Designing an antibody against a cupredoxin domain-containing protein

The target, a cupredoxin domain-containing protein (residues written without a prefix): MRLSNRVLAAAAAGLLTGLAGCGSPGGGAAPQPTSSGSSSVAQDSSGSATVTISGFAYQVPASVKPGATVTVVNKDSAPHTVTAKDKGGFDVEVDAGKTATFTAPAEAGEYGIICTFHPKMSGTLVVK

The starting antibody Fv (H: for heavy, L: for light, each numbered sequentially): VH: QVQLVQSGAEVKKPGASVKVSCKAFGYTFTNYAIHWVRQAPGQGLEWVGWIFMNIPVARYAQKFQGRVTMTRDTSISTAYMELSRLRSDDTAVYYCARTYLSDDFPFDSWGQGTMVTVSS VL: DIQMTQSPSSVSASVGDRVTIACQASQYIDDDLNWYQQRPGKAPQLLIYAASNLQSGVPSRFSGSGSGTDFTLTINSLQPEDFATYYCQQSYIIPWTFGGGTKLEIK

Computed backbone of the complex, before any changes:
């Protein structure tokens, strides 16, 4: 069964209660990202290749190394994707409140990101 | 002169499959996504799914999961929708439509529509 | 899925009249609301995108407004070519969903 269908339905249900639902104002004083439980750590040294999703927005690191494992942390109550917009070949679905990974492109460059569930969510992954 | 030209009308029996084509003219095909939208006779519009032209990613409405496949051939600027295990309530005009991959996603150009009739 | 409710389902009006069509989303969709015109036997055509932006080539008598869940299409000074069916559509989250349509008929 495709995760997107199940997760999409759950996101719709969650929207009835949450400020973090689809179309909530982006940004703001969103809760600190929580990867592995400790939220305050500014330096996640290994790869430093974390994309955090909060408030229907990508928080993308300044850059990642070619071929790095990129961790996606979804802090929203809605499901999201990190999908290459035109090049880069990545497409990863991340359920509400979950974590997923993908491999950064092998070539240096700027790579557009889009959420295929919420296409106004976009960002840029810099590989250098 | 943006234009989307669809394949001709189809008459099918229940249980069959149909594949509708949508050929694009007058713009850079890979800068857009193609959507498929259907309209049963006398009814409103229903989104079936979309496919990216520059990467092989497609997303479908849940009711079509497992029965629809969207593909594209960028060398001839053509998108396809294949719907299988047809039933009488699949009788509709099927439109392709494009969106530019930007912050706004309106269907700014539509094909002429393809009538698919499913009858026993 | 986001349900889009249009009202009225039909309206009878004369050339020169002002008509307002309402569209309500079952949940917040920001300004991700588009309007289409469909003439009988033809494909829909884009009128308004992102709630209030007039598509190139569309006459200025068409306007859109709203955000969040409540949206309006207004047609000022109806012309004979404006008698058609109008659809709202949200592009906030898949599946994209349409309102049930409003048929605008000549009185």
């Amino acid at each position: 069964m495709r995760l997107s269908n199940r997760v999409l339905a759950a996101a719709a249900a969650g929207l009835l209660t949450g400020l973090a639902g689809c179309g909530s104002p982006g940004g703001g004083a969103a809760p600190q990202p929580t990867s592995s439980g400790s939220s305050s750590v500014a330096q996640d040294s290994s790869g430093s290749a974390t994309v955090t999703i909060s408030g229907f927005a990508y928080q993308v690191p300044a850059s990642v190394k070619p071929g790095a494992t990129v961790t996606v942390v979804n802090k929203d109550s809605a499901p999201h994707t990190v999908t290459a917009k035109d090049k880069g070949g990545f497409d990863v679905e991340v359920d509400a409140g979950k974590t997923a990974t993908f491999t950064a492109p092998a070539e240096a460059g700027e790579y557009g990101i889009i959420c295929t569930f919420h296409p106004k969510m976009s960002g840029t992954l810099v590989v250098k | 002169q943006v234009q989307l030209v669809q394949s001709g009308a189809e008459v099918k029996k229940p249980g069959a499959s149909v594949k509708v084509s949508c050929k694009a003219f007058g713009y850079t095909f890979t800068n857009y996504a193609i959507h498929w939208v259907r309209q049963a006779p006398g009814q409103g519009l229903e989104w079936v799914g979309w496919i990216f032209m520059n990467i092989p990613v497609a997303r479908y409405a849940q009711k079509f999961q497992g029965r629809v496949t969207m593909t594209r051939d960028t060398s001839i600027s053509t998108a396809y929708m294949e719907l299988s295990r047809l039933r009488s309530d699949d009788t509709a005009v099927y439109y392709c439509a494009r969106t530019y991959l930007s912050d706004d996603f309106p269907f700014d150009s539509w094909g002429q529509g393809t009538m698919v009739t499913v009858s026993s | 899925d986001i349900q889009m409710t249009q009202s009225p389902s039909s309206v009878s009006a004369s050339v020169g009249d002002r008509v307002t069509i309402a569209c309500q989303a079952s949940q917040y969709i920001d300004d991700d609301l588009n309007w289409y015109q469909q003439r009988p036997g033809k494909a829909p055509q884009l009128l308004i995108y992102a709630a209030s932006n007039l598509q190139s080539g569309v006459p200025s008598r068409f306007s859109g407004s709203g955000s969040g869940t409540d949206f309006t299409l207004t047609i000022n000074s109806l012309q004979p070519e404006d008698f058609a069916t109008y659809y709202c559509q949200q592009s906030y989250i898949i599946p994209w969903t349409f309102g049930g349509g409003t048929k605008l008929e000549i009185k």

All structures and binding outcomes here are computational predictions, and none has been measured.

1. What does H:D104K do to the starting design, our first reference? Predicted binding stays about the same, so the reference stands. In CDR-H3, H:D104 forms a salt bridge with target K120, whereas lysine brings a like charge close to it. The pose shifts, L:D30 gains a salt bridge to K120, and H:N54 hydrogen-bonds to the backbone of D86, which may offset the loss.

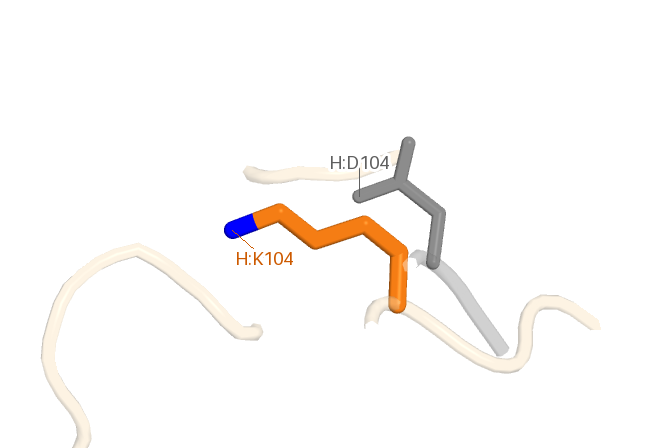
H:D104K, with the old side chain gray and the new one orange; target residues, blue in close-ups, are too distant to appear here. Each close-up shows one of several predicted models, with close polar atoms joined by dashes; the discussion ignores those that don't recur across predictions.

2. How does H:F105V/L:Q27M fare? It is predicted to bind about as well as the reference and is not kept. The CDR-H3 ring of H:F105 rests against target I114, P119 and K120, while valine finds no lasting contact. In CDR-L1, methionine loses the faint contact of L:Q27 with target L15. The binder settles differently, and a new salt bridge from H:D104 to R2 may compensate.

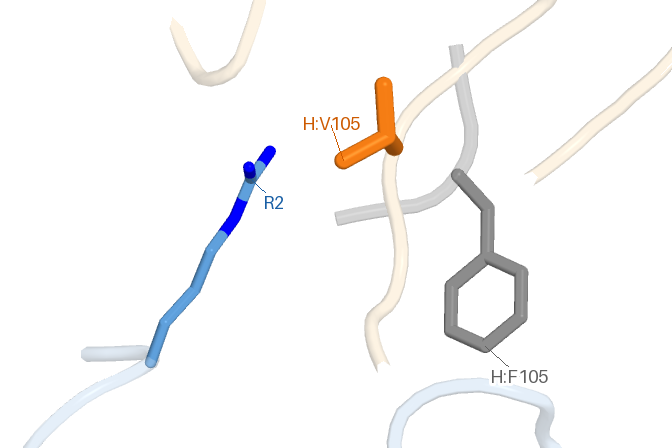
H:F105V with target R2, the old binder overlaid on the new pose.

3. What follows from H:V57Y/H:L101D? This variant is predicted to bind far worse and is dropped. In the reference, H:V57 in CDR-H2 lies against target T83 and D91, and H:L101 in CDR-H3 makes a backbone hydrogen bond with K85. The variant cannot be placed reliably, so its contacts are unknown. Tyrosine might crowd the valine's site, or aspartate might unsettle CDR-H3.

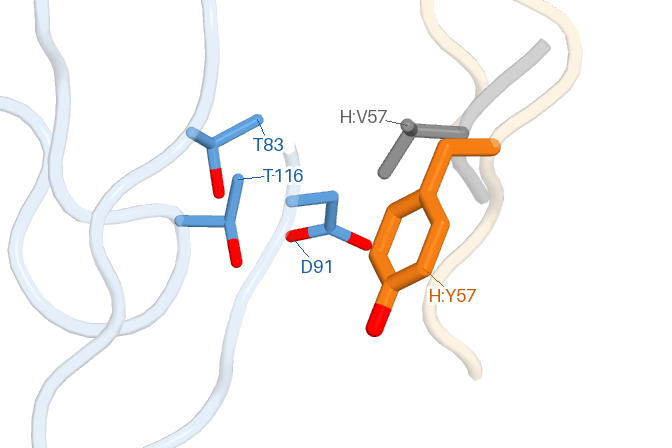
H:V57Y overlaid on the earlier pose, with target T83, D91 and T116.

4. Does L:W96L change anything? Modelled binding is essentially unchanged, and the reference stays. The CDR-L3 tryptophan packs against target P119, which the smaller leucine only grazes. In the shifted pose, H:N54 hydrogen-bonds to the D86 backbone and H:L101 leans on K85, perhaps making up for the lost packing.

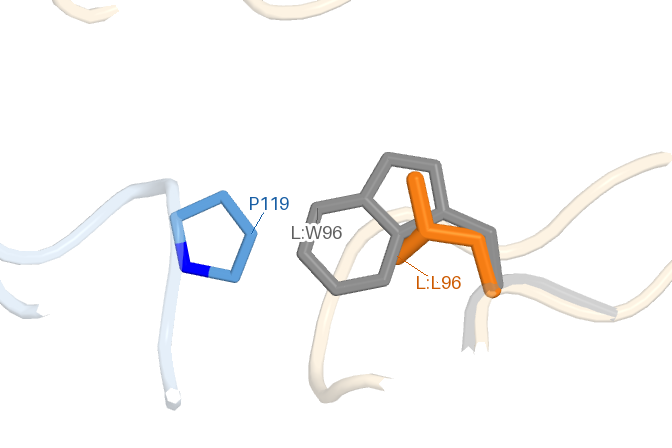
L:W96L with target P119, the old binder overlaid on the new pose.

5. What about H:N54M/H:F105Y? The pair leaves predicted binding about level and is not carried forward. Methionine in CDR-H2 lies against target D86, as asparagine does. Tyrosine keeps the ring's contacts with I114 and P119, and trades packing on K120 for a hydrogen bond to the P119 backbone. The pose moves and H:L101 packs against K85, but these exchanges bring no evident net gain.

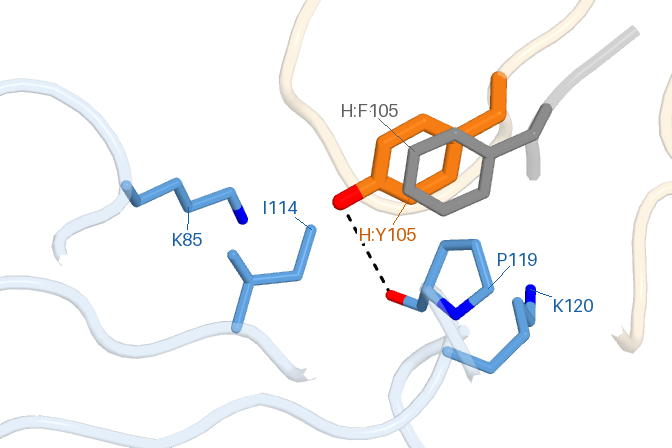
H:F105Y among target K85, I114, P119 and K120.

6. Where does H:R59H/H:D103E lead? Far worse binding is predicted, so the reference holds. H:R59 in CDR-H2 forms a salt bridge with target D91 and both hydrogen-bonds to and packs against T116, whereas H:D103 in CDR-H3 merely brushes K120. No trustworthy pose emerges for the variant. Histidine is shorter than arginine and mostly uncharged, making it the likelier cause, although neither replacement is tested alone.

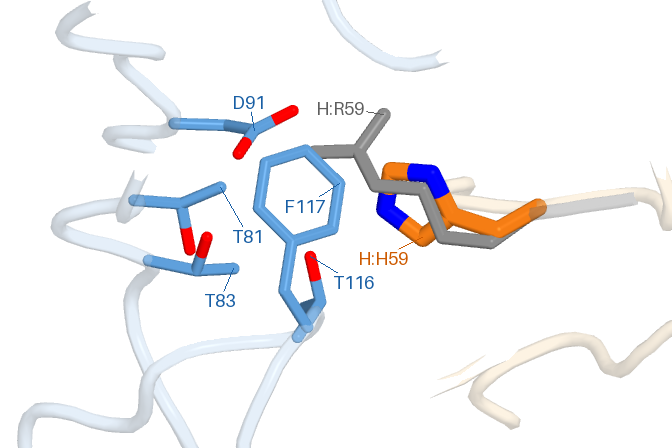
H:R59H overlaid on the earlier pose, with target T83, D91, T116 and F117.

7. How does H:L101D/L:Y28Q compare? It is predicted to bind worse and is set aside. H:L101 has its backbone hydrogen bond with target K85, while L:Y28 in CDR-L1 has no stable contact. The variant's pose is too uncertain to interpret. Aspartate at H:101 also appears in variant 3, suggesting that it substitutes poorly for the hydrophobic leucine, though a companion replacement could contribute each time.

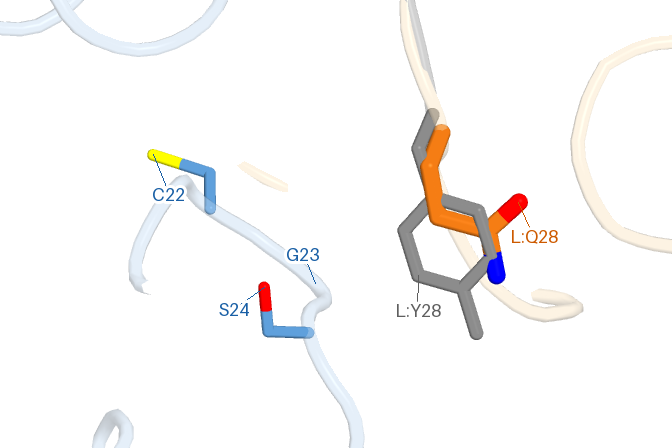
L:Y28Q overlaid on the earlier pose, with target C22, G23 and S24.

8. What happens with H:N54G/L:W96F? The variant is predicted to bind far better and becomes the reference. Glycine only skims target D86, where asparagine packs, and phenylalanine preserves the tryptophan's contact with P119. The pose shifts, possibly because smaller residues let CDR-H2 and CDR-L3 settle more comfortably. The contacts alone do not explain so large a gain, and neither replacement can take sole credit.

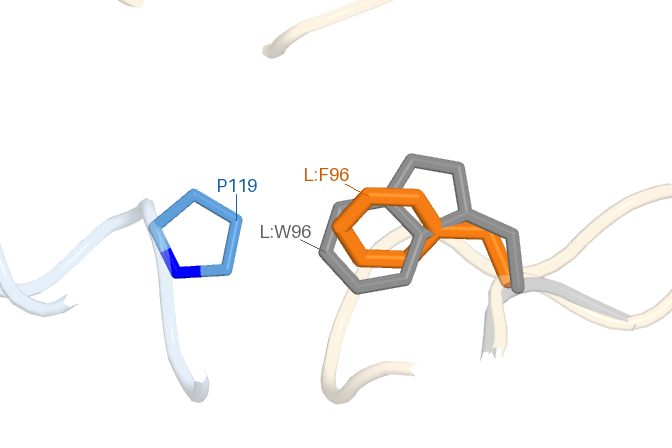
L:W96F with target P119, the old binder overlaid on the new pose.

9. What is the effect of H:D103G? Better binding is predicted, and the replacement joins the reference. The CDR-H3 aspartate makes only glancing contact with target S4 and K120, and glycine just brushes K120. No new contact accounts for the improvement. Glycine may ease the loop's backbone shape or remove a charge that lacks a good partner.

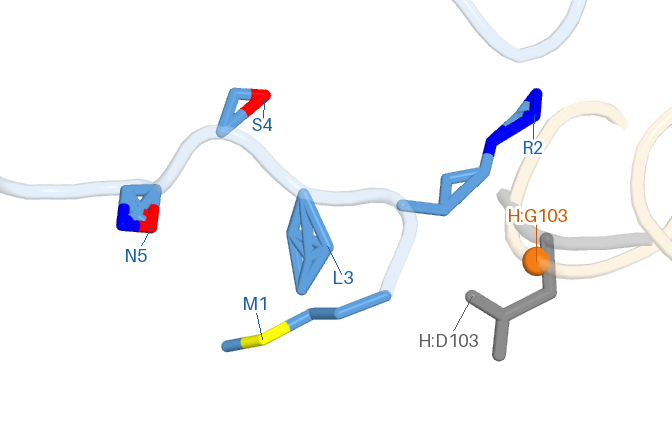
H:D103G beside target residues M1 to N5.

10. How does H:S102D/H:F105Y turn out? This pair is predicted to bind worse and is discarded. At H:102 in CDR-H3, serine and aspartate alike scarcely reach target K85. In a shifted pose, tyrosine again keeps I114 and P119, gains the P119 backbone hydrogen bond and loses K120. Its tolerance in variant 5 points toward the aspartate, a charge without a salt bridge, but the different background leaves this uncertain.

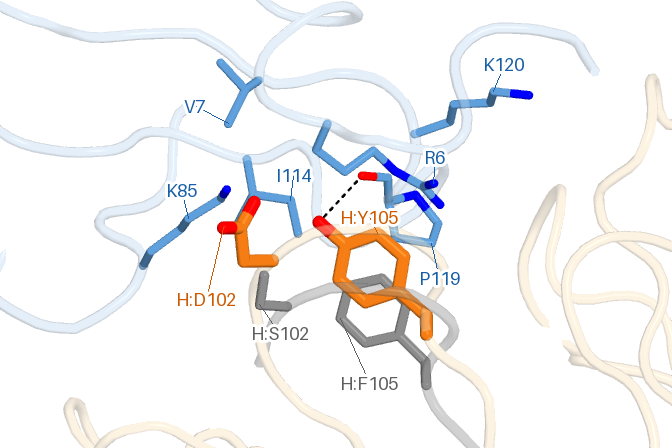
H:S102D/H:F105Y with target R6, K85, I114, P119 and K120.

11. What comes of H:F52L/L:I93E? It is predicted to bind better, and both replacements enter the reference. In CDR-H2, H:F52 contacts target K85, I114 and T116, while leucine retains only T116. In CDR-L3, glutamate keeps the isoleucine's packing against H118 and adds a hydrogen bond to it. As the pose shifts, H:R59 gains a salt bridge with the target's own E93. These polar contacts plausibly outweigh the lost packing, though the replacements' shares cannot be separated.

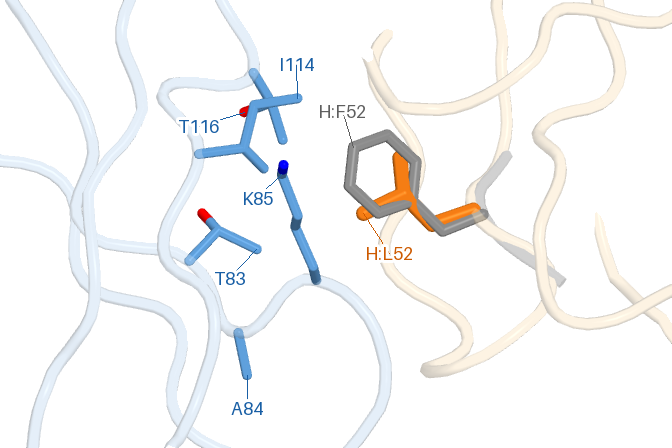
H:F52L with target K85, I114 and T116, the old binder overlaid on the new pose.

12. What does L:Q27V/L:D32W bring? The prediction is worse binding, so the reference is retained. Both sites are in CDR-L1, where neither residue at L:27 steadily contacts the target. L:D32 forms salt bridges with target R6 and K120, while tryptophan offers only packing against P119 and K120. The pose moves, and H:R59 loses its bridge to target E93. Lost charge pairing seems the likeliest explanation.

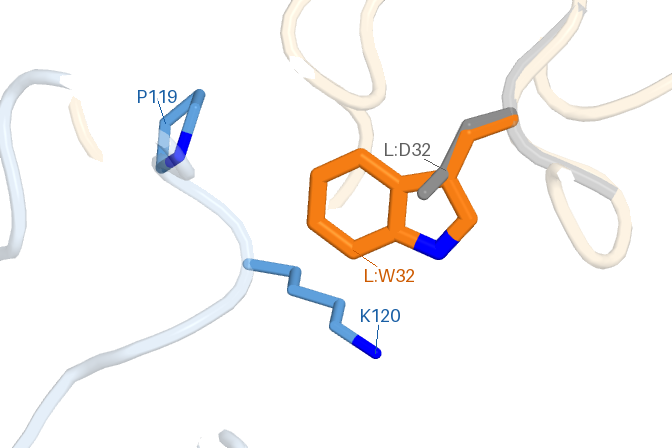
L:D32W with target P119 and K120, the old binder overlaid on the new pose.

13. How does the design respond to H:G54A? Predicted binding hardly moves, and glycine stays. Glycine lightly touches target K85 and D86, whereas alanine packs against D86. There appears to be room for a methyl group here, so glycine's special flexibility is probably not essential.

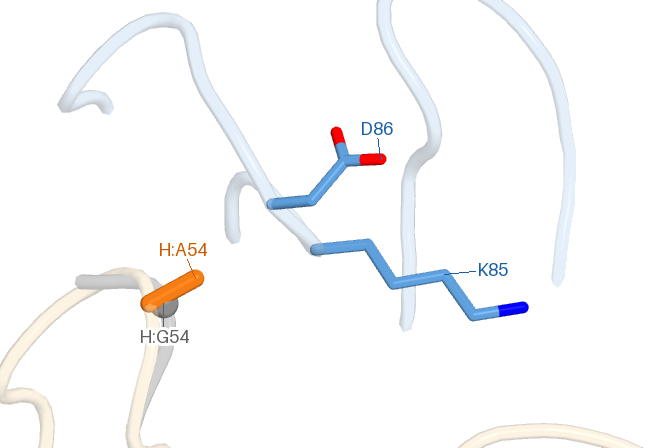
H:G54A beside target K85 and D86.

14. What does H:F105V do on its own? It is expected to bind about as well as the reference, which keeps phenylalanine. Valine holds on to target P119 but gives up I114 and K120. H:L101 now packs against I114, while L:D32 loses its salt bridge to R6. The ring seems dispensable, here perhaps because the nearby leucine takes over part of its role.

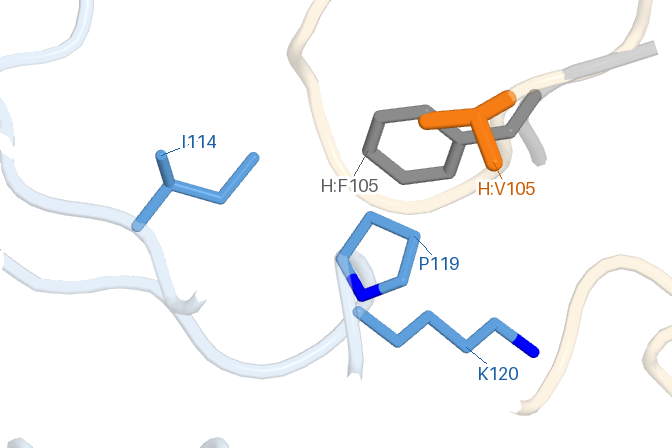
H:F105V with target I114, P119 and K120.

15. How does H:I55R perform? The variant is predicted to bind worse and is not adopted. In CDR-H2, isoleucine sits against target A84 and G89. Arginine leaves A84, packs against D86 and G89, and hydrogen-bonds to the G89 backbone, yet forms no salt bridge with D86. A compact hydrophobic side chain probably suits this patch better than a long, charged one.

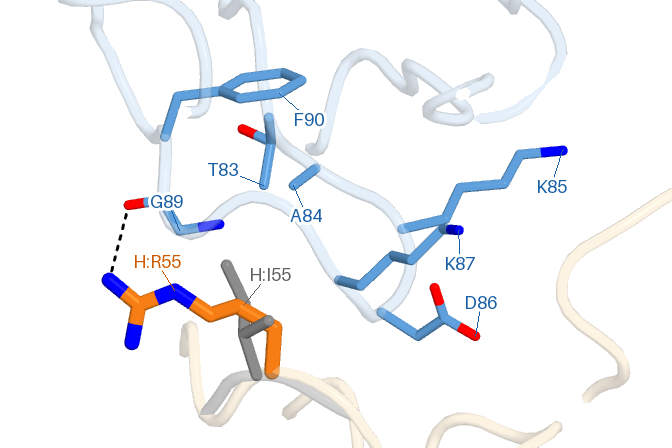
H:I55R with nearby target residues, including A84, D86 and G89.

The best design overall is variant 11, which carries H:F52L/H:N54G/H:D103G/L:I93E/L:W96F. It is predicted to bind far better than the start, and its interface is modelled with confidence.

Its sequence: VH: QVQLVQSGAEVKKPGASVKVSCKAFGYTFTNYAIHWVRQAPGQGLEWVGWILMGIPVARYAQKFQGRVTMTRDTSISTAYMELSRLRSDDTAVYYCARTYLSGDFPFDSWGQGTMVTVSS VL: DIQMTQSPSSVSASVGDRVTIACQASQYIDDDLNWYQQRPGKAPQLLIYAASNLQSGVPSRFSGSGSGTDFTLTINSLQPEDFATYYCQQSYEIPFTFGGGTKLEIK

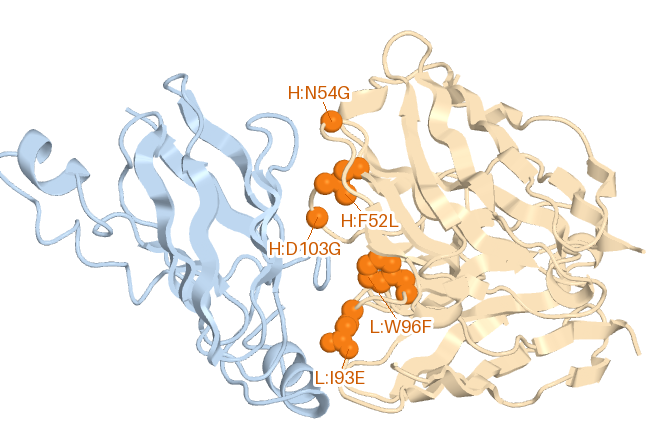
The final complex, with the target pale blue, the binder pale orange and the side chains that differ from the start as orange spheres.

The predictions favor a binder that grips the target loop from T116 to K120. Aromatic H:W50 and L:F96 cover P119, H:W50 and H:L52 meet T116, L:I94 pairs backbones with F117, and L:E93 offers H118 a hydrogen-bond partner. Alongside, modest hydrophobic side chains suit H:55, against A84 and G89, and H:57, against T83 and D91, while H:L101 holds K85 through a backbone hydrogen bond.

Complementary charges flank this core: arginine at H:59 for target D91 and E93, and aspartates at L:30 to L:32 for the basic R6 and K120. H:D104 and H:F105 also contact the target but tolerate change. The predictions favor glycine at H:103, and a small residue at H:54 together with phenylalanine at L:96.

They argue against arginine at H:55. Less certainly, since each appears only in paired replacements, they also disfavor histidine at H:59, bulky aromatics at H:57 or L:32, and aspartate at H:101 or H:102.